Substitutions in a minibinder against holo-[acyl-carrier-protein] synthase

The surface this binder covers on holo-[acyl-carrier-protein] synthase (from the Terrabacteria group) is made mostly of beta strands, with an isoleucine-rich patch beside a stretch rich in serines. Nothing was measured in a lab: the structures are predictions, and each effect was judged by how the model rated the interface.

Target sequence: MIKGIGIDIVEVNRIEQAISRRKKFTERIFTQVEREYCLSKRRPHLHFAVRFAAKEAALKALGTGMRGVKWTDFEVRRDKWGKPYLYLNGNAAAVARERGICDIFISLSFSRESAVASAIAVGTE

Starting binder, 83 residues: GERRVIVTYGKKGILITVEGVPVDFHIPYTLSIEMLEKMLENAYKMLKILKQYPEDPNVKYYIEAVRTVIKELKKLLKKKKAQ

Co-folded model of the target and the binder:
Amino acid sequence: MIKGIGIDIVEVNRIEQAISRRKKFTERIFTQVEREYCLSKRRPHLHFAVRFAAKEAALKALGTGMRGVKWTDFEVRRDKWGKPYLYLNGNAAAVARERGICDIFISLSFSRESAVASAIAVGTE
Amino acid sequence: GERRVIVTYGKKGILITVEGVPVDFHIPYTLSIEMLEKMLENAYKMLKILKQYPEDPNVKYYIEAVRTVIKELKKLLKKKKAQ
């Protein structure tokens, strides 16, 4: 049923600095769908930060670390109501299947300075 | 049930873990009141989801861990608001 949980906090400033120093940073961490969404917002760094926090929280909920998993294997999407949800691809999806995980619930929040995300990995047993 | 929720009060923040499971929660002491309130909201949402799995043999430990996070967040909020 519950396969793991995680929470992570990311400082928006840290993400802003990483983006400004390294032009490939966003391409290594975020999918094209995520980059297009974040860059469309008034404060893109907030939206990048909360997505990074979501991926960190999800990785903790998987319980396996980054071994063989890419950041772009995790994609924060929005449903038809605009609610964020997590989509797994590539090796992260394979790891989830091996762990008996059928879904990862996420919750996202941010302030001007920090982003927090939580993840709950669930399976059918 | 022999898994323990462990609270560690470090120099930079509070670490909450559960023995034998991949669970850790870190609460930096430097978080603003606004951010602590956002983190508290997030913790209550986690609790709501966890309570939907009462038959899970380990869910009580996850619930206890999240309730401990909520307790520590409320303590920090009270301290910061009193300043």
């Amino acid at each position: 049923m519950i396969k793991g949980i995680g929470i992570d906090i990311v400082e928006v400033n840290r993400i802003e600095q990483a983006i400004s120093r390294r032009k490939k940073f966003t391409e290594r961490i975020f999918t094209q769908v995520e980059r297009e969404y974040c860059l469309s917002k008034r404060r893109p760094h907030l939206h990048f930060a909360v997505r990074f926090a979501a991926k960190e929280a999800a990785l903790k909920a998987l319980g396996t670390g980054m071994r063989g998993v890419k950041w772009t294997d995790f994609e924060v999407r929005r449903d038809k109501w605009g609610k964020p949800y997590l989509y797994l691809n590539g090796n992260a999806a394979a790891v989830a299947r091996e762990r008996g995980i059928c879904d990862i619930f996420i919750s996202l929040s941010f302030s001007r300075e920090s982003a927090v995300a939580s993840a709950i990995a669930v399976g059918t047993e | 049930g022999e898994r323990r929720v462990i609270v560690t009060y470090g120099k930079k923040g509070i670490l909450i873990t559960v023995e034998g499971v991949p669970v850790d929660f870190h609460i930096p002491y430097t978080l603003s009141i606004e951010m602590l309130e956002k983190m508290l909201e997030n913790a209550y949402k986690m609790l709501k989801i966890l309570k939907q799995y009462p038959e899970d043999p380990n869910v009580k430990y996850y619930i206890e861990a999240v309730r401990t996070v909520i307790k520590e967040l409320k303590k920090l909020l009270k301290k910061k608001k009193a300043q």

At the start, the binder's third strand lay against target Ile5 and Ile7. Its first helix ran from target Ser111, past Ser107 and Ser118, to the hydrophobic patch around Ile2 and Ile120, and the following loop reached target Met1. Each step was made on the current lead, meaning the best design up to that point, and compared with it. Substitutions were carried forward only where stated.

Step 1. D24S shortened an aspartate in the binder's third strand that only grazed target Ile7 and Lys60. The variant ranked about level with the starting design. Serine still brushed Ile7, which suggests that the negative charge contributed little in this background.

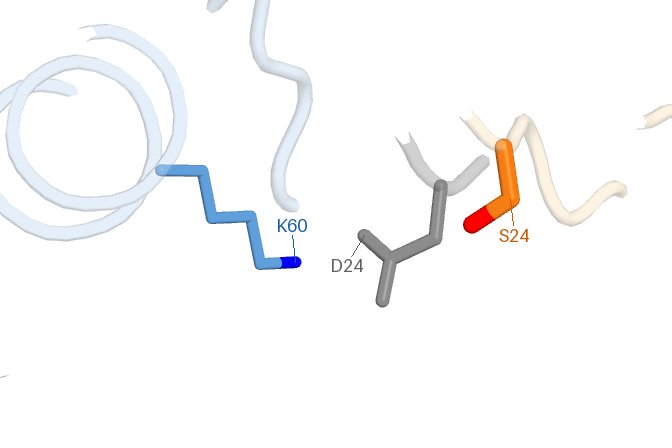
D24S near target Lys60, with the old side chain in gray, the new one in orange and the target residue in blue. Throughout, dashed lines are the polar contacts of just the one model drawn; some don't hold up in repeat predictions, and the text doesn't count them.

Step 2. Y53Q replaced a tyrosine, in the loop after the binder's first helix, that rested on target Ile2 and Val122. It ranked lower. The model could not place this variant with confidence, but a flexible, polar glutamine is probably a poorer cover for those hydrocarbon side chains than an aromatic ring.

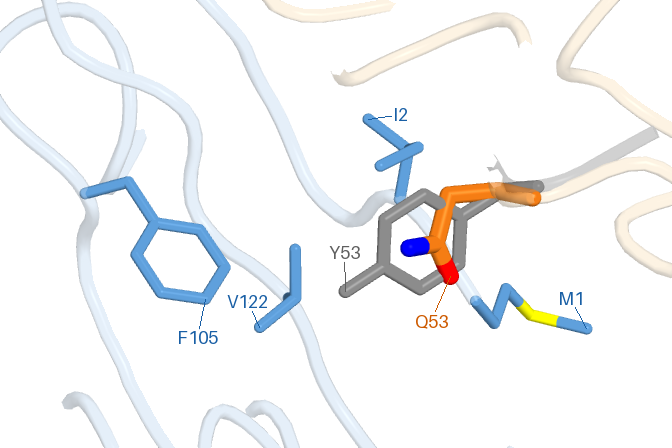
Y53Q with target Met1, Ile2, Phe105 and Val122.

Step 3. P22W and D56V changed two binder loops at once. Pro22 had lightly touched target Ile5 and Lys60, while Asp56 sat against target Met1 and Ile2 and hydrogen-bonded to the Ile2 backbone. The calculation strongly disfavored the pair, and no reliable pose emerged. A valine side chain cannot make that hydrogen bond, and tryptophan is far bulkier than proline, so either substitution or both could have been responsible.

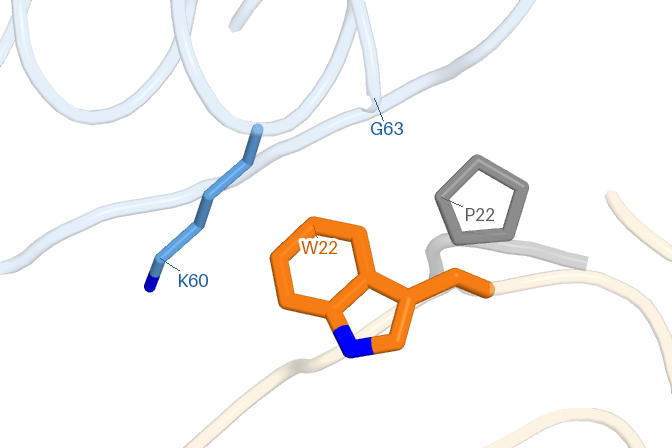
P22W near target Lys60 and Gly63, with the variant laid onto the earlier design's pose.

Step 4. E34L put leucine in place of a first-helix glutamate that leaned on target Ser111. The ranking hardly moved. Leucine kept that contact, so the charge seemed dispensable. Elsewhere, binder Pro22 and Tyr62 gained hydrogen bonds to the target backbone and binder Ile49 lost contact with target Phe105, without a net benefit.

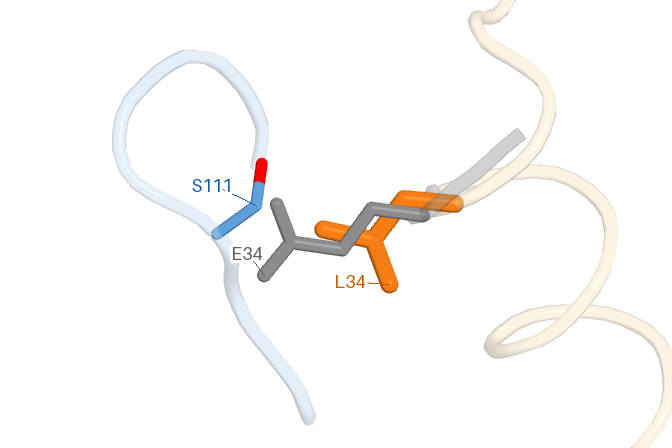
E34L beside target Ser111.

Step 5. H26P exchanged a third-strand histidine that made only glancing contact with target Ile9. This variant ranked far higher and became the current lead. Proline merely skimmed target Ile7 and Ile9, and binder Met46 lost its contact with target Ile5, so the contacts do not explain the gain. One possibility is that the ring, by restricting the backbone, held the strand in a shape suited to the target.

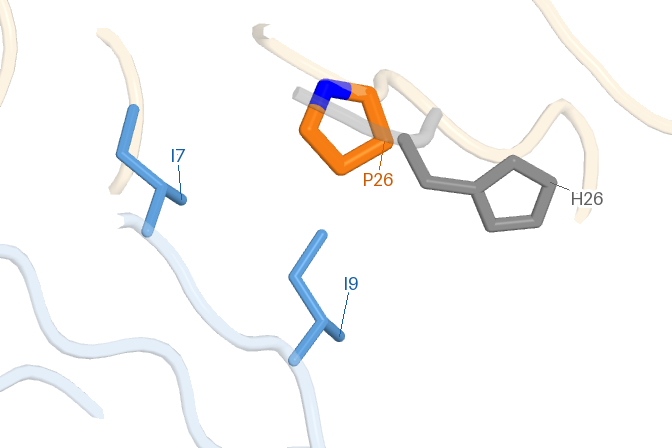
H26P with target Ile7 and Ile9.

Step 6. L50F enlarged a leucine, late in the binder's first helix, that lay against target Ile2 and Ile120. It was strongly favored by the calculation and was carried forward with H26P. Phenylalanine kept both partners and also reached target Ile5, probably filling the hydrophobic patch more completely. Binder Pro26 and Val59 settled against target Ile7 and Ile2, respectively, although some contact with target Ala115 and Met1 was lost.

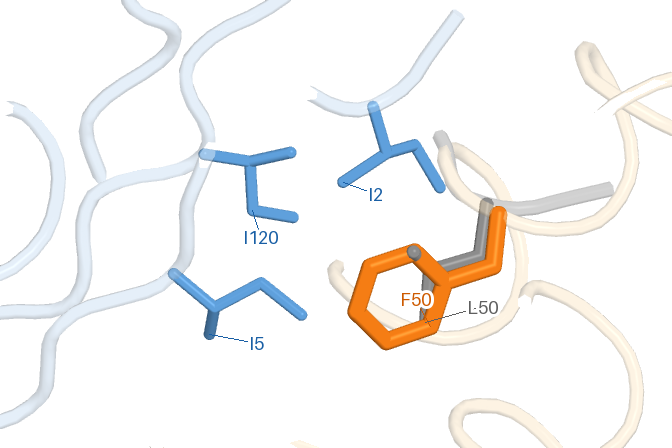
L50F with target Ile2, Ile5 and Ile120.

Step 7. P22W, this time alone, replaced the loop proline, which in the current lead just brushed target Ile5. The design ranked far lower. For all its size, tryptophan made only marginal contact with target Ile5 and Gly63, so the loop probably lost proline's backbone constraint and got little in return.

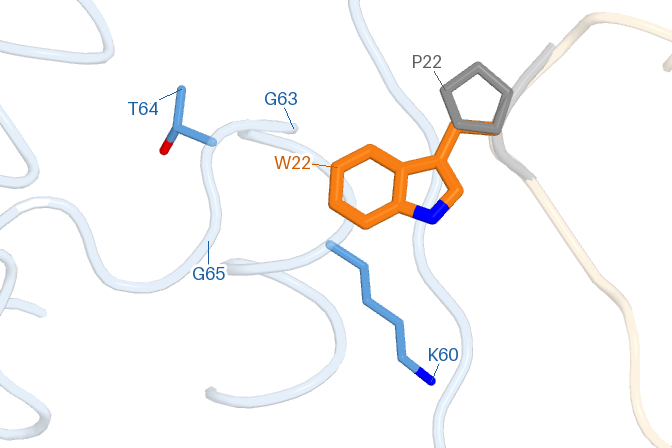
P22W with target Lys60, Gly63, Thr64 and Gly65.

Step 8. P22Y put tyrosine at the same loop position, on the fringe of target Ile5. The calculation disfavored it. Tyrosine found no lasting partner on the target, consistent with the idea that loop shape mattered more here than added aromatic surface.

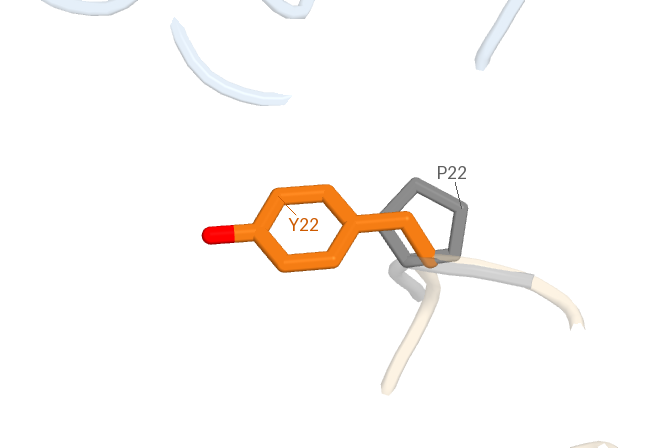
P22Y, with no target residue close enough to be drawn.

Step 9. G10E added a charged side chain at a binder loop glycine that had no consistent contact with the target. The ranking was essentially unchanged. Glutamate made no stable contact either, and the position probably tolerated it because it lay outside the interface.

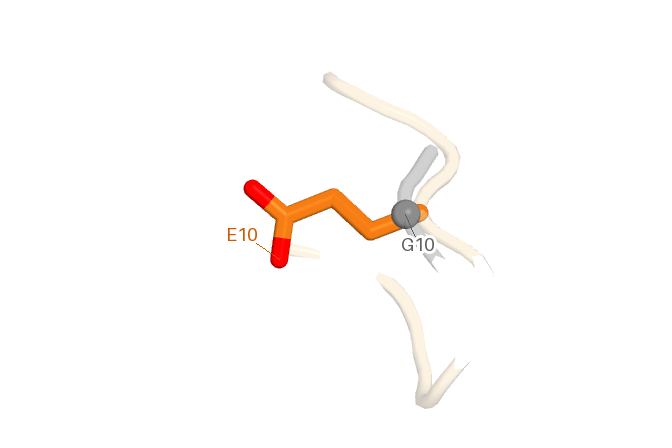
G10E, with no target residue near enough to show.

Step 10. E34R and D56I together removed two binder acids, the helix glutamate next to target Ser111 and the loop aspartate that touched target Met1 and bonded to the Ile2 backbone. The combination ranked far lower, and its pose was uncertain. Isoleucine, like valine in step 3, has no side-chain group for hydrogen bonding. That is a plausible cause, but the charge reversal at position 34 was never tested alone.

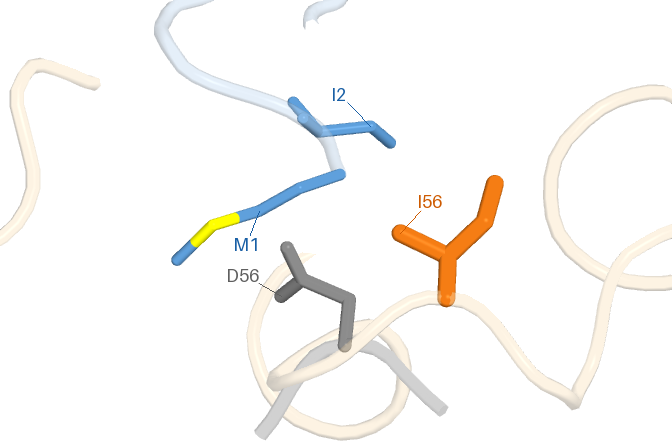
D56I with target Met1 and Ile2.

Step 11. E34Q swapped the glutamate beside target Ser111 for its neutral amide. It was neither favored nor disfavored. Glutamine held the same contact, as leucine had, again suggesting that this part of the helix did not need a negative charge.

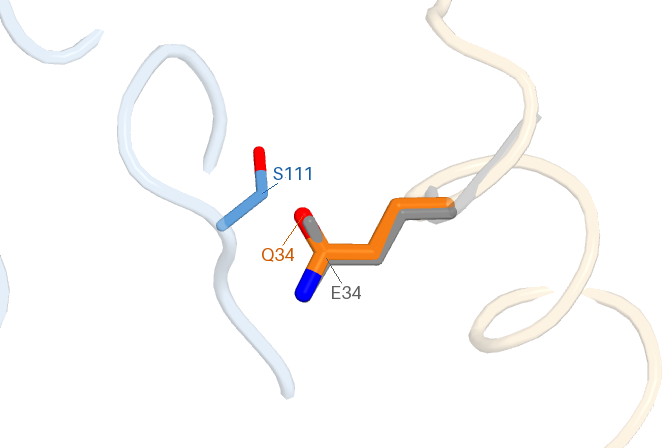
E34Q beside target Ser111.

Step 12. F50R put arginine where the binder's phenylalanine nestled among target Ile2, Ile5 and Ile120. The calculation strongly disfavored the change and gave no dependable placement of the binder. Burying a charge among isoleucines, which offer nothing to replace the water it sheds, would be expected to be costly.

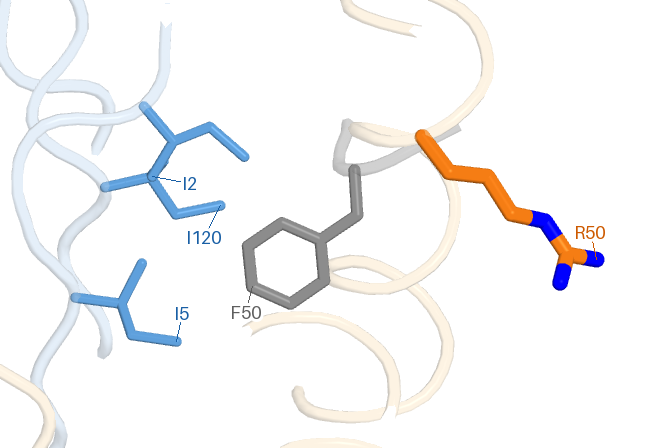
F50R with target Ile2, Ile5 and Ile120.

Step 13. D56E added a methylene group to the loop aspartate that contacted target Met1 and Ile2 and hydrogen-bonded to the latter's backbone. The variant ranked far lower. Glutamate kept all of these interactions, and the only loss was between binder Val59 and target Ile2, so the contacts say little about the size of the drop. The longer side chain may have maintained the bond at the expense of the loop's fit.

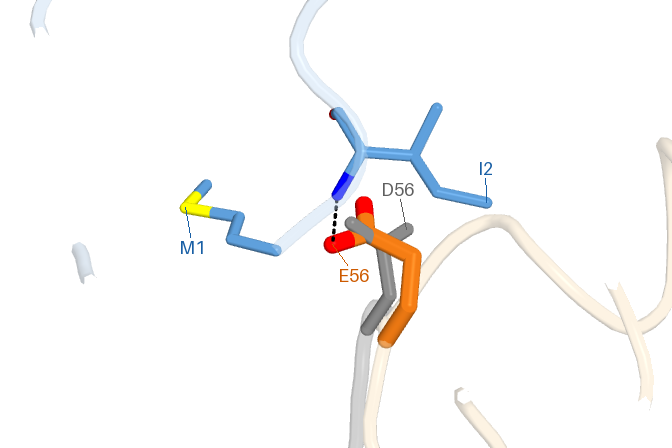
D56E with target Met1 and Ile2.

Step 14. F50Y added a hydroxyl to the binder ring lying on target Ile2, Ile5 and Ile120. It ranked lower than the current lead. Tyrosine reached the same isoleucines, and binder Met35 and Pro57 even regained contact with target Ala115 and Met1, respectively. The likely cost was a polar group in a nonpolar site, a milder form of the problem inferred for arginine.

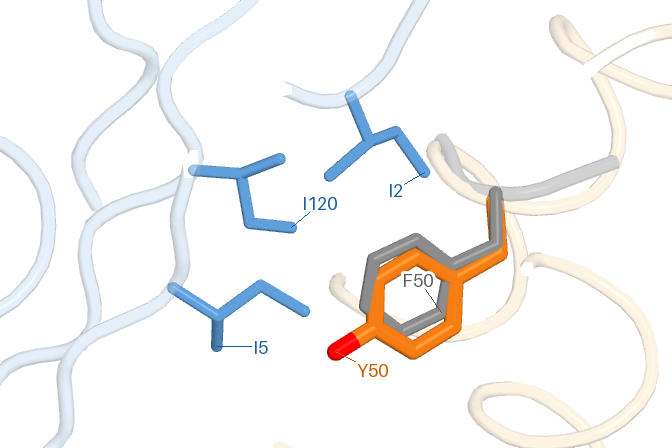
F50Y with target Ile2, Ile5 and Ile120.

Step 15. I49V trimmed a first-helix isoleucine that rested on target Phe105 and Ile120. The two designs ranked about equally. Valine still reached both residues, so a slightly smaller branched hydrophobic side chain appeared to be sufficient.

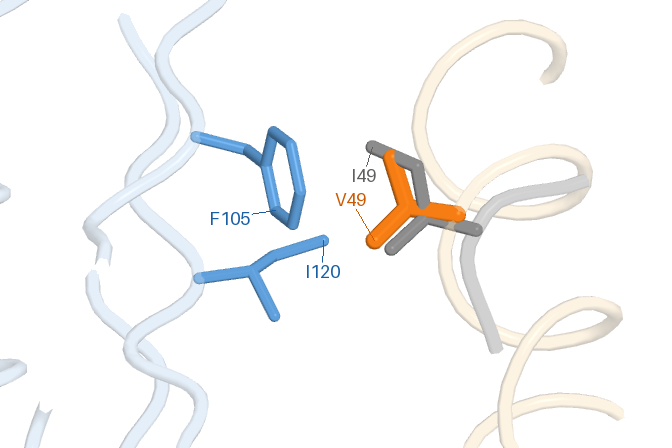
I49V with target Phe105 and Ile120.

Step 16. F25L and N42H changed the binder's third strand and first helix together. Phe25 had covered target Ile5 and Ile7, and Asn42 had hydrogen-bonded to target Ser107 and Ser118. The pair ranked higher, and both joined the current lead. Leu25 kept the isoleucines and added target Gly6. His42 lay across target Ser107, Leu108, Ser109, Val116, Ala117 and Ser118, hydrogen-bonding to Ser109 and Ser118. Binder Pro22 also gained a backbone hydrogen bond with target Ile5, while a few packing contacts elsewhere were lost. A flat, polar ring plausibly suits this serine-rich surface, and leucine may have let the strand sit closer, but neither substitution can be credited alone.

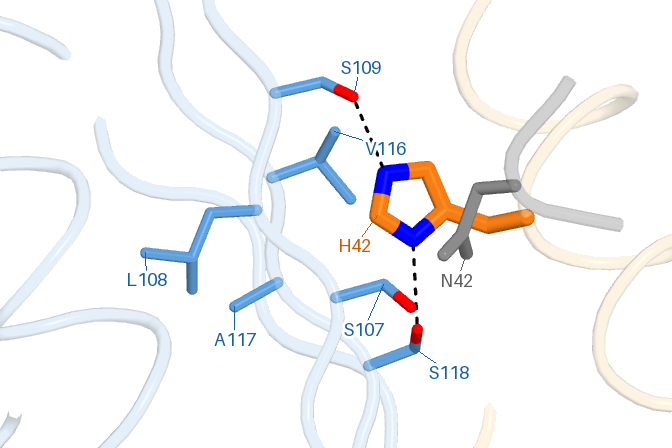
N42H with target Ser107, Leu108, Ser109, Val116, Ala117 and Ser118.

Step 17. D24N and Y62H were made together. In the current lead, binder Asp24 paired through its backbone with target Ile5 and Ile7 and formed a salt bridge with Lys60. Tyr62, in the binder's second helix, touched target Ile2 and Ile5 and hydrogen-bonded to the Ile2 backbone. The ranking stayed about the same. Asn24 kept the pairing and hydrogen-bonded to Lys60, while His62 kept the packing without the bond. The retained contacts may have been enough, though opposing effects could also have cancelled.

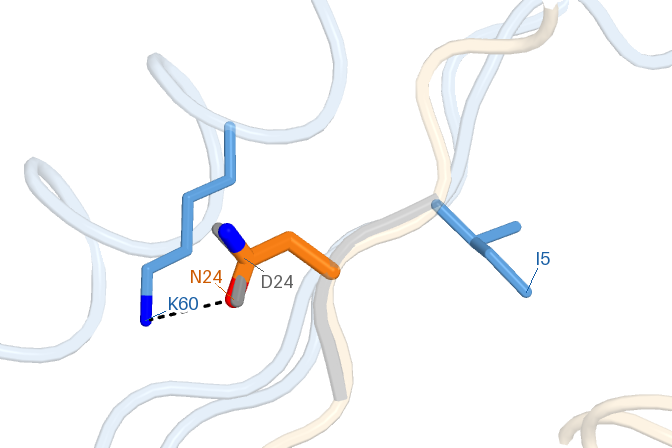
D24N with target Ile5 and Lys60.

Step 18. M39N placed a shorter, polar residue at a first-helix methionine that lay on target Ile9. The calculation showed no real preference. Asparagine only grazed target Ile7, Ile9 and Val116, which suggests that close packing from this position was not essential in this design.

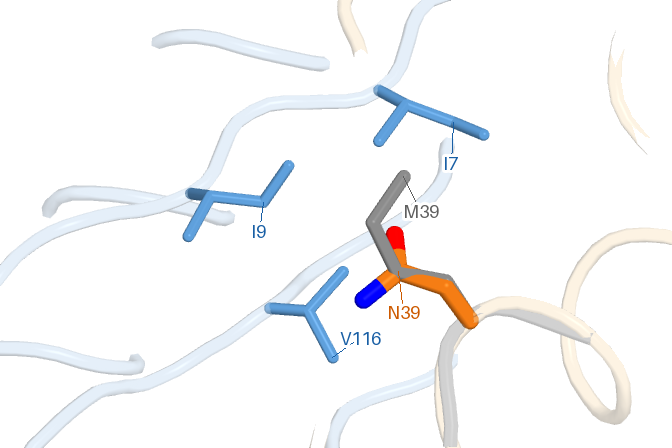
M39N with target Ile7, Ile9 and Val116.

Step 19. P22V replaced the loop proline, which by now sat against target Gly4 and Gly63 and shared a backbone hydrogen bond with Ile5. It ranked far lower. Valine kept only a faint contact with Ile5, binder Asp24 lost its backbone pairing, and binder Leu25 came off target Ile5. New contacts from binder Pro26 and Thr30 to target Asp8, Ile9 and Glu11 did not compensate. Since valine and both aromatics were disfavored, proline probably served to set the path of the strand.

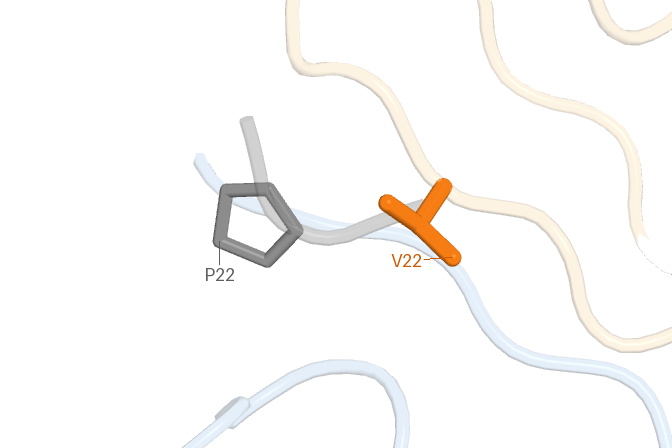
P22V, with the old binder laid onto the new pose and no target residue close enough to be drawn.

The best design overall came from step 16. It carried F25L, H26P, N42H and L50F, ranked far higher than the start, and had a confidently predicted interface.

Final sequence: GERRVIVTYGKKGILITVEGVPVDLPIPYTLSIEMLEKMLEHAYKMLKIFKQYPEDPNVKYYIEAVRTVIKELKKLLKKKKAQ

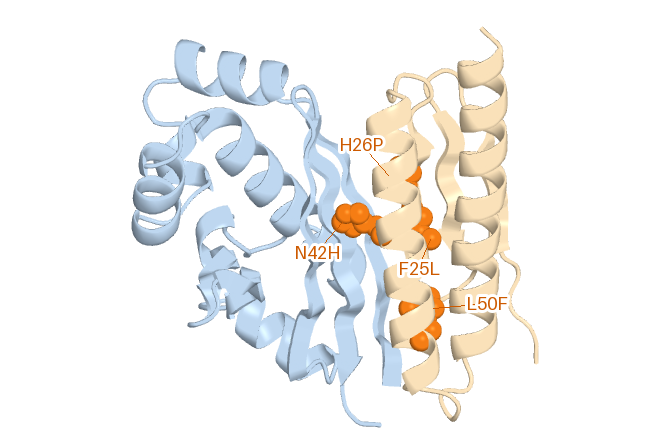
The whole final complex, with the target in pale blue, the binder in pale orange and the side chains that differ from the start as orange spheres.

Against this target, the predictions favor a binder that covers the isoleucine patch with nonpolar side chains. Phenylalanine was the best residue tried at binder position 50, facing target Ile2, Ile5 and Ile120. Nearby, tyrosine was preferred to glutamine at position 53, and the short aspartate was preferred to glutamate at position 56, where it bonded to the target backbone.

They also favor a binder strand paired with the backbone of target Ile5 and Ile7, with prolines at binder positions 22 and 26, probably for their shape. Leucine at 25 and histidine at 42 were favored as a pair, the first on the isoleucines and the second packing and hydrogen-bonding among the serines. Binder positions 10, 24, 34, 39 and 49 accepted the single substitutions tried, and position 62 accepted histidine alongside D24N. For predicted binding, the changes to avoid are polar or charged groups at position 50, glutamine in place of the ring at 53, and replacement of Pro22 or Asp56, even by a residue that looks similar.